Client: The target is a DUF1845 domain-containing protein from the Vibrio harveyi group.

Target sequence: MAYSTKNPINAECEITKGTFVVGGYNDMSVRLVAGGKEIGFATVAYSGVLSNTMKQYAAKRLTLALRFVNGLSNEGIAAELAKRVTRAEMWSKESKFRLGRSSKPELMHDVARMQRCLEEFQTELAKDEPDKTQLQTLLIMMKRPAEKVLADIEDR

Starting minibinder: HDEEEEEEKEEEQDEEITKLAEEIKEIIDEIEDMLENGEDPKFWEKIKELLNKLIKLNNKIKNILKS

Here is the predicted structure of the unmutated complex.
């Protein structure tokens, strides 16, 4: 029989799938509900920079963030963040400092993809009996880069 | 010179690229419609003409991005 008196929370899934609530002194903490009781998890640091109202806001925000990512491991959260950063880098990373350039590498990639599709389309059209299905496939492949260029510019 | 001048150039480039990309999409849709509606020999010549325009438009975008 193993007692839990040493560390009552000792598995990552108890955190990743945890039930988080706002609590503690003046609702300035994040609490984890385990075994039917609230366990201290995180407290907004004492600071003269934040009023009590702002500390309560921060505790609520932290609780909501933990609930939002519930079910994801730390690696899963990092993967989702990487997807968002990659999209931001495609559209806005360069624009964070010289805005129009954040999308340039992705736009160049889309233009190159379009060029390859156009070359294949031209080659197929030059045949004695062009394959209509191949041409239709190439058109679909061209639509994605064109739409992505527009989407990338719109998000700038 | 100043930051406002660079933003103005960037906006002009974005507007031009948008216009070119929208024109490309319209031409792609036109070719797609022609392929679905049959193989009239005259539409093959039109498709070749539209393809050349697509190539030209894509090259314009490429050149803007390289500038």

Consultant: Every structure and binding outcome here is computed, and none is measured.

Client: The first mutant is K62M, in the binder's second helix. K62 lies against the target's V111 and hydrogen-bonds to its Q115.

Consultant: Predicted affinity is about unchanged, so the starting design remains the incumbent. Methionine gives up the hydrogen bond and touches the target's M108, V111 and A112, perhaps an even trade. Elsewhere, the salt bridge from binder E10 to target R156 disappears.

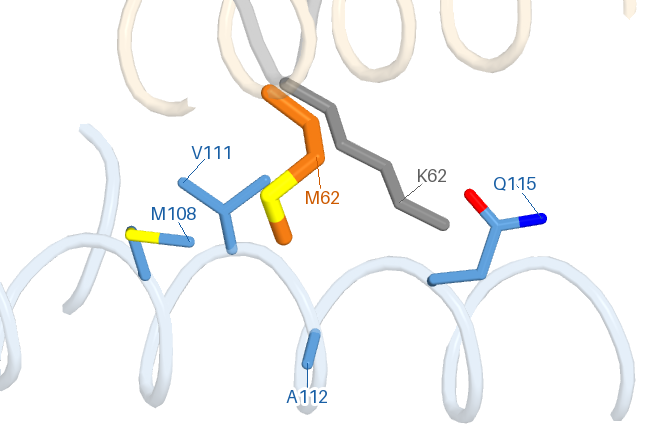
K62M with target M108, V111, A112 and Q115; close-ups show the old side chain in gray, the new in orange and target residues in blue. Only one of the repeated predictions is pictured each time, with dashes for its possible hydrogen bonds; only those that persist from model to model count as bonds in the text.

Client: What about E6G? E6, early in the first helix, has no consistent contact with the target.

Consultant: The mutant is level with the incumbent by the score. Glycine makes no lasting contact either, so removing the side chain seems to cost the interface nothing.

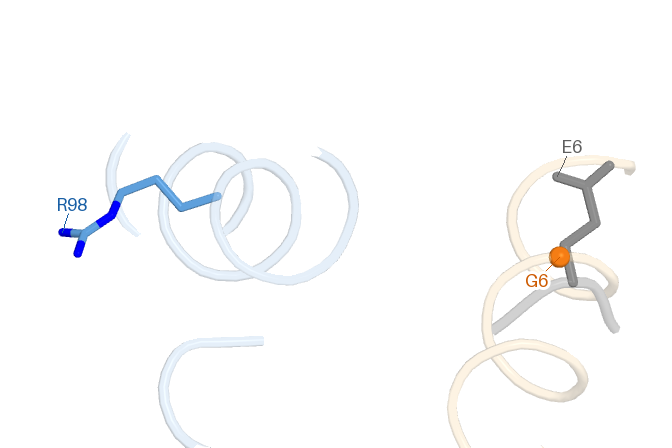
E6G with target R98.

Client: And E6I, putting a hydrophobic side chain in the same place?

Consultant: It is predicted to bind about as well. Isoleucine reaches the target's F97, but this peripheral contact apparently adds too little to matter.

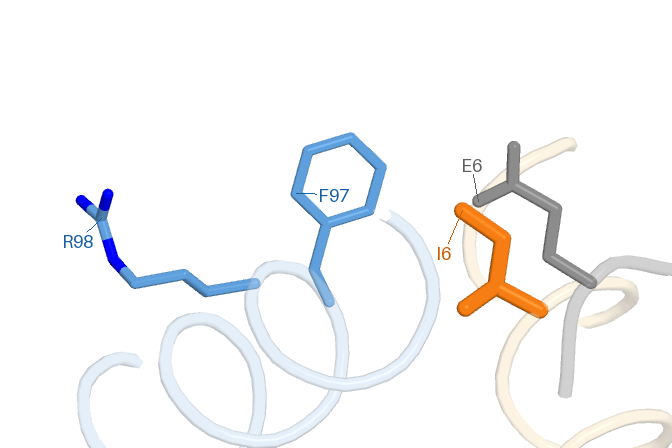
E6I with target F97 and R98.

Client: In the second helix, I55 rests against the target's L118. How does I55L fare?

Consultant: The model sees no real difference. Leucine keeps the L118 contact, suggesting that either shape fits. Meanwhile, the hydrogen bond to target Q115 passes from the binder's K62 to its N58.

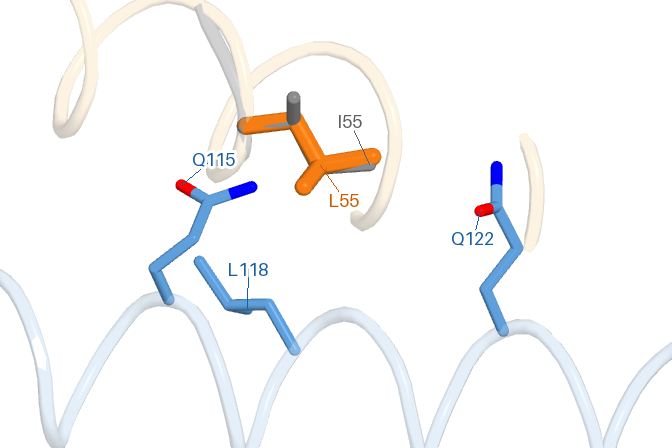
I55L with target Q115, L118 and Q122.

Client: E36 only grazes the target's K132 and Q136. What does E36Y do?

Consultant: Predicted affinity holds steady. Tyrosine settles against Q136, but a ring on this polar rim probably buries little that is useful.

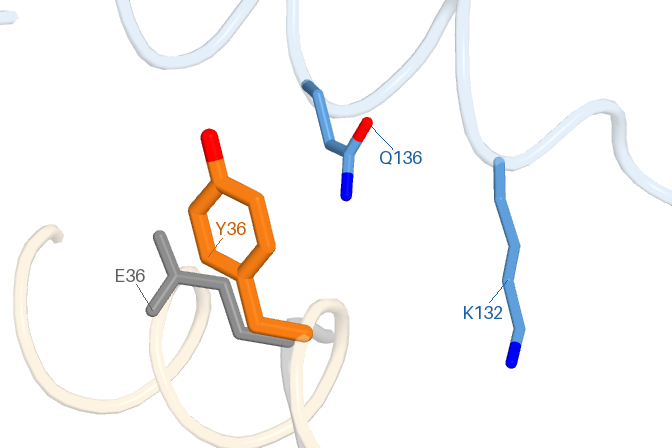
E36Y with target K132 and Q136.

Client: Next is L54I, in the second helix, where L54 touches the target's L118.

Consultant: This mutant is far less likely to bind, by the model. Isoleucine still meets L118, while binder K62 loses its hydrogen bond to target Q115 and binder K66 leaves target M108. Those contacts hardly explain so large a drop, since earlier mutants lose the K62 bond harmlessly. Isoleucine branches closer to the backbone, which may disturb a snug fit.

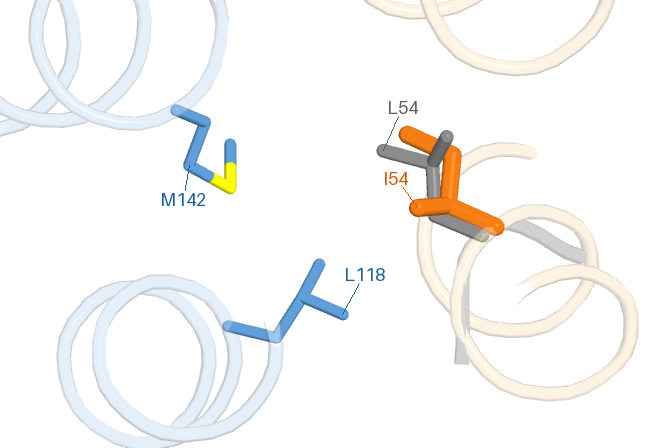
L54I with target L118 and M142.

Client: N58 hydrogen-bonds to the backbone of target V111 and lies against M114 and L118. What happens with N58S?

Consultant: It is predicted to bind much worse. The model cannot place the mutant reliably, so its contacts are unknown. Serine is probably too short to reach that backbone or fill the space asparagine occupies.

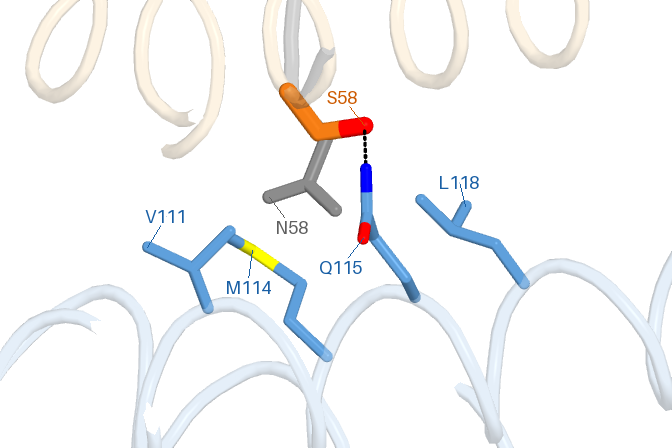
N58S with target V111, M114, Q115 and L118.

Client: The binder's last residue, S67, just brushes the target's K104. How about S67D?

Consultant: The two designs are about equal by the score. Aspartate also only brushes K104, so the opposite charges seem not to form a firm pair at this loose end. Binder K66 loses touch with target M108, at no evident cost.

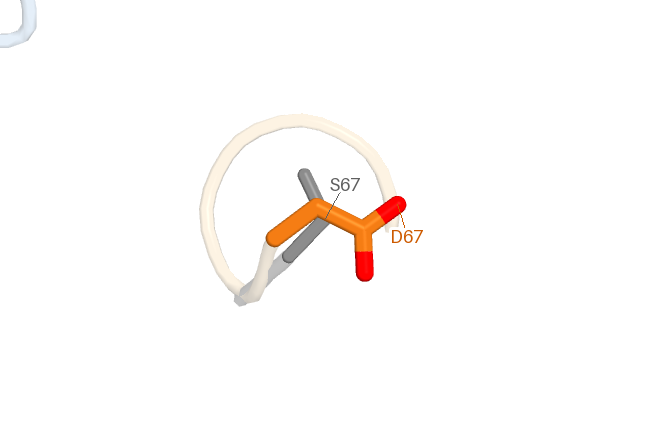
S67D, with no target residue close enough to draw.

Client: Near the end of the second helix, L65 sits against the target's L107 and M108. What of L65R?

Consultant: Predicted affinity decreases. Arginine keeps L107 but loses M108, and the binder's K62 hydrogen bond and K66 contact go too. A charged side chain likely suits this hydrophobic patch less well than leucine. The starting design is still the incumbent.

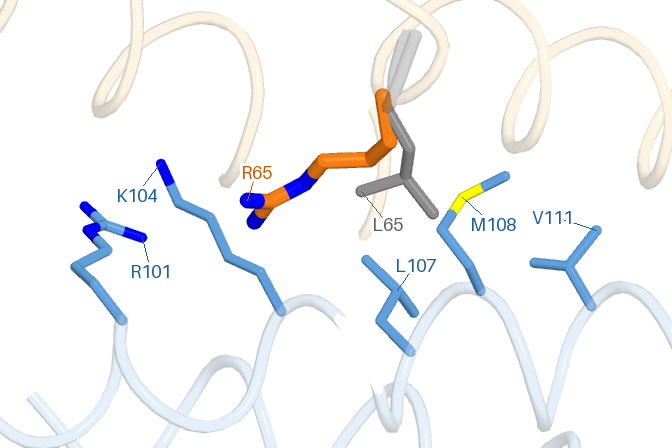
L65R with target R101, K104, L107, M108 and V111.

Client: Back at E6, which has no regular partner on the target, what does E6Q give?

Consultant: No appreciable change in predicted binding. Glutamine finds no partner either, so the negative charge appears dispensable.

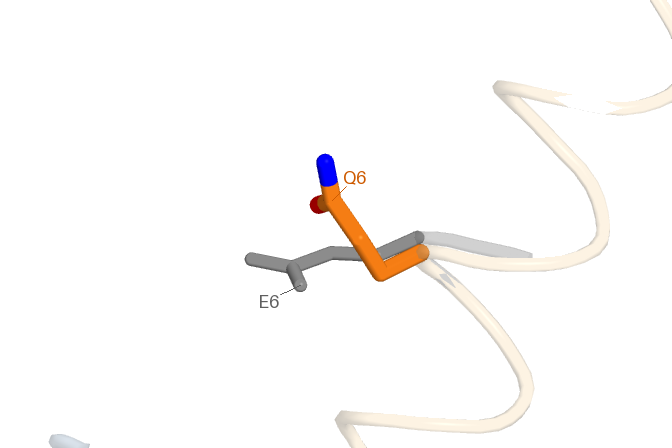
E6Q, with the old binder laid onto the new pose and no target residue near enough to draw.

Client: And reversing that charge with E6R?

Consultant: By the model, the mutant is about as likely to bind as the incumbent. Arginine forms no stable contact. With such different residues all tolerated, position 6 seems to lie outside the working interface.

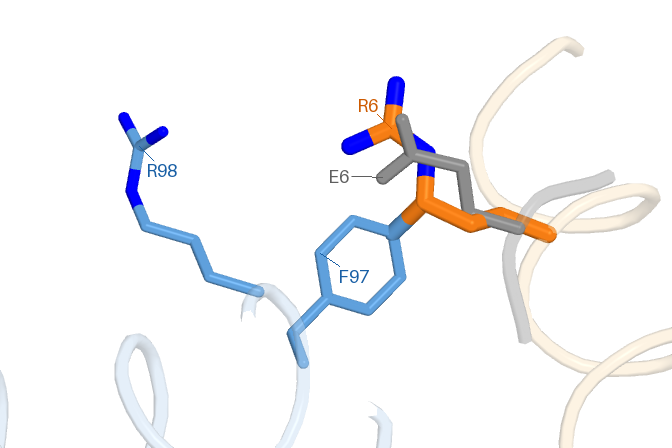
E6R with target F97 and R98.

Client: E3, nearer the start of that helix, also lacks a persistent target contact. How does E3Q compare?

Consultant: It ties with the incumbent by the score. Glutamine engages nothing consistently, which presumably explains why the edit goes unnoticed.

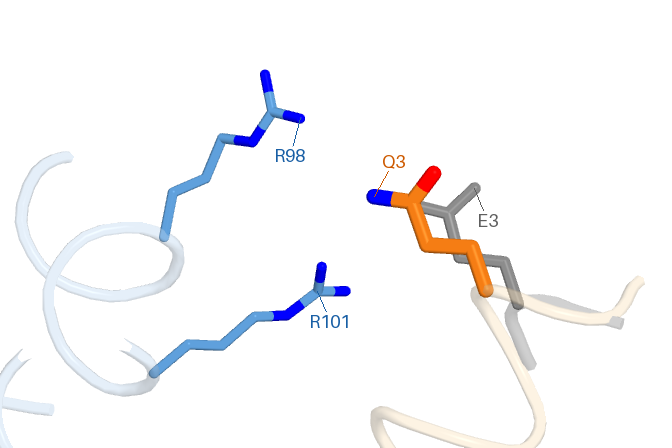
E3Q with target R98 and R101.

Client: Late in the first helix, L35 nestles against the target's K132, L135 and Q136, and makes a backbone hydrogen bond to K132. What about L35K?

Consultant: Predicted affinity decreases sharply, and no trustworthy bound arrangement emerges. The likely trouble is that lysine brings a charge to hydrophobic L135, and a positive one at that, right beside K132.

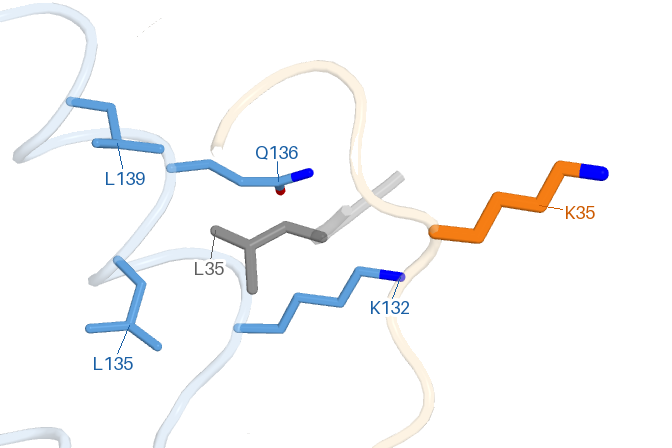
L35K, laid onto the earlier design's pose, with target K132, L135, Q136 and L139.

Client: Its neighbor E36 skims the target's K132 and Q136. What does E36Q change?

Consultant: Very little in predicted binding. Glutamine makes only glancing contact with Q136. Together with the tyrosine result, this suggests that position 36 is too exposed for its side chain to count.

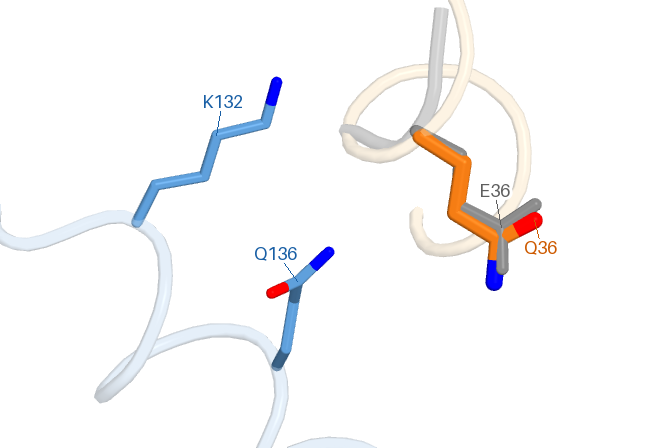
E36Q with target K132 and Q136.

Client: K25, in the first helix, lies against the target's E147 and L150. How does K25L do?

Consultant: The mutant is superior by the score and becomes the incumbent. Leucine touches K143, A146 and E147, and no longer L150. It plausibly covers small, nonpolar A146 and the carbon stems of the charged residues better than lysine, which has no salt bridge here to lose. The link from binder E10 to target R156 drops out.

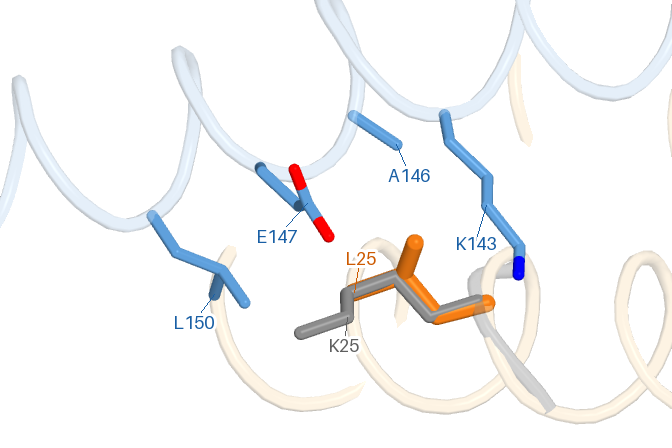
K25L with target K143, A146, E147 and L150.

Client: One helical turn away, A21 touches the target's L150 in the incumbent. What happens when A21M is added?

Consultant: It is predicted to bind better, so the new incumbent carries K25L+A21M. Methionine keeps L150 and also reaches M114, A146 and V149. Its long, flexible side chain seems to fill a hydrophobic hollow that alanine leaves open. The gain comes even though binder I28, N58 and I61 lose contact with target M142, M114 and V111, respectively.

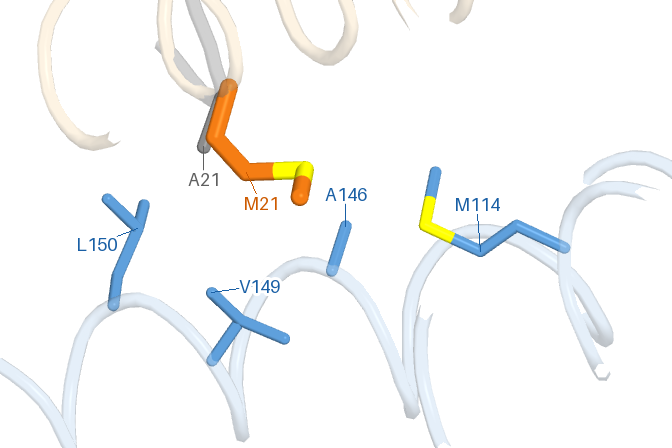
A21M with target M114, A146, V149 and L150.

Client: In the second helix, F43 leans on the target's K132. What about F43M?

Consultant: The mutant is neither more nor less likely to bind, by the model, and the incumbent stays. Methionine scarcely reaches K132, which suggests that the ring's contact contributes little.

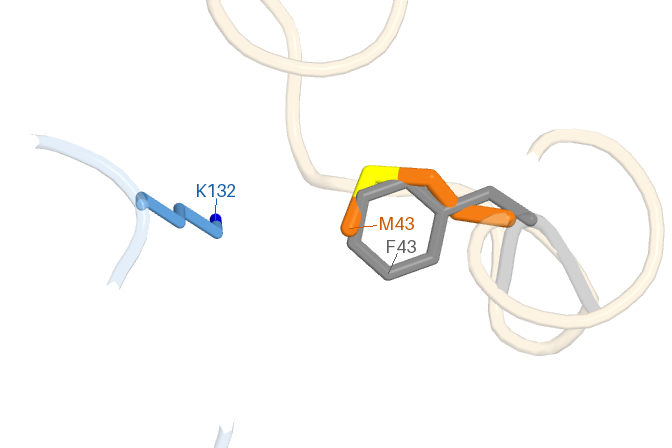
F43M with target K132.

Client: E32, in the first helix, touches the target's L139 and forms a salt bridge with its K143. How does E32T fare?

Consultant: Predicted affinity stays about the same, so the edit is not kept. Threonine loses the salt bridge and only grazes L139, while binder I28 regains target M142. That may compensate, or the bridge may matter little because binder D29 also pairs with K143 in the incumbent.

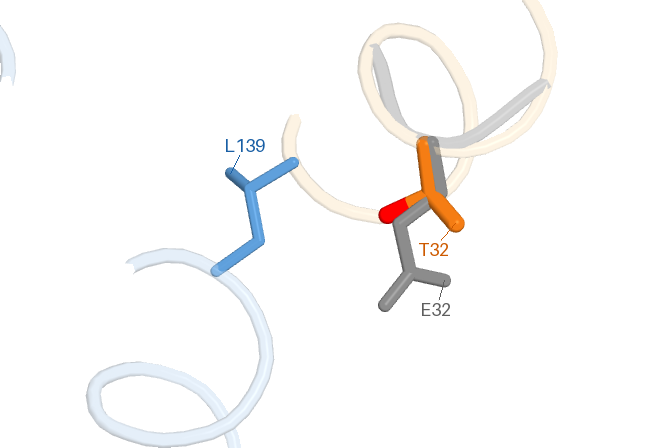
E32T, with the old binder laid onto the new pose and target L139 drawn.

Client: Which design is best overall?

Consultant: The one with A21M+K25L. It is predicted to bind better than the starting design, and its interface is modelled with confidence.

Final sequence: HDEEEEEEKEEEQDEEITKLMEEILEIIDEIEDMLENGEDPKFWEKIKELLNKLIKLNNKIKNILKS

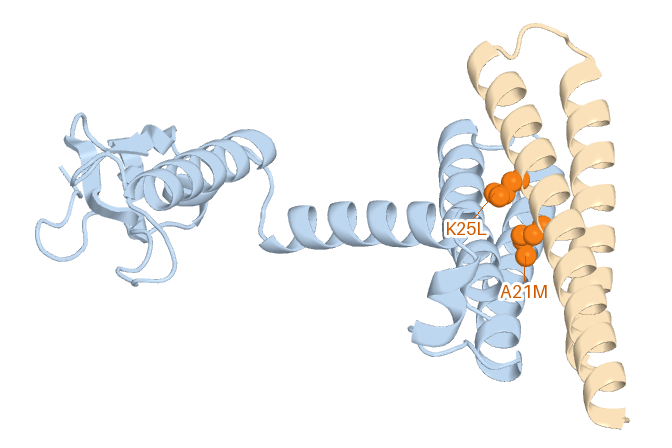
The whole final complex, with the target in pale blue, the binder in pale orange and the side chains that differ from the start as orange spheres.

Client: What does this target want from a binder?

Consultant: The predictions favor hydrophobic side chains that fit closely against its helices. On the binder's first helix, that means a long one such as methionine at 21, reaching target M114, A146, V149 and L150, and leucine at 25, over A146. Leucine is also preferred at 35, against target L135.

On the second helix, they favor leucine at 54 against target L118, leucine at 65 against L107 and M108, and asparagine at 58, whose side chain can reach the backbone of V111. Binder W44, I47 and L51 cover the patch around target F121 and L125, and D14 pairs with R156, though no mutant probes their importance.

The edits to avoid, by the model, are a positive charge at 35 or 65, shortening 58 to serine, and isoleucine at 54, even though 55 accepts either leucine or isoleucine. Binder positions 3, 6, 32, 36, 43, 62 and 67 tolerate the edits tried without gaining from them. Added contact at the rim brings no predicted benefit, while better nonpolar coverage around target A146 does.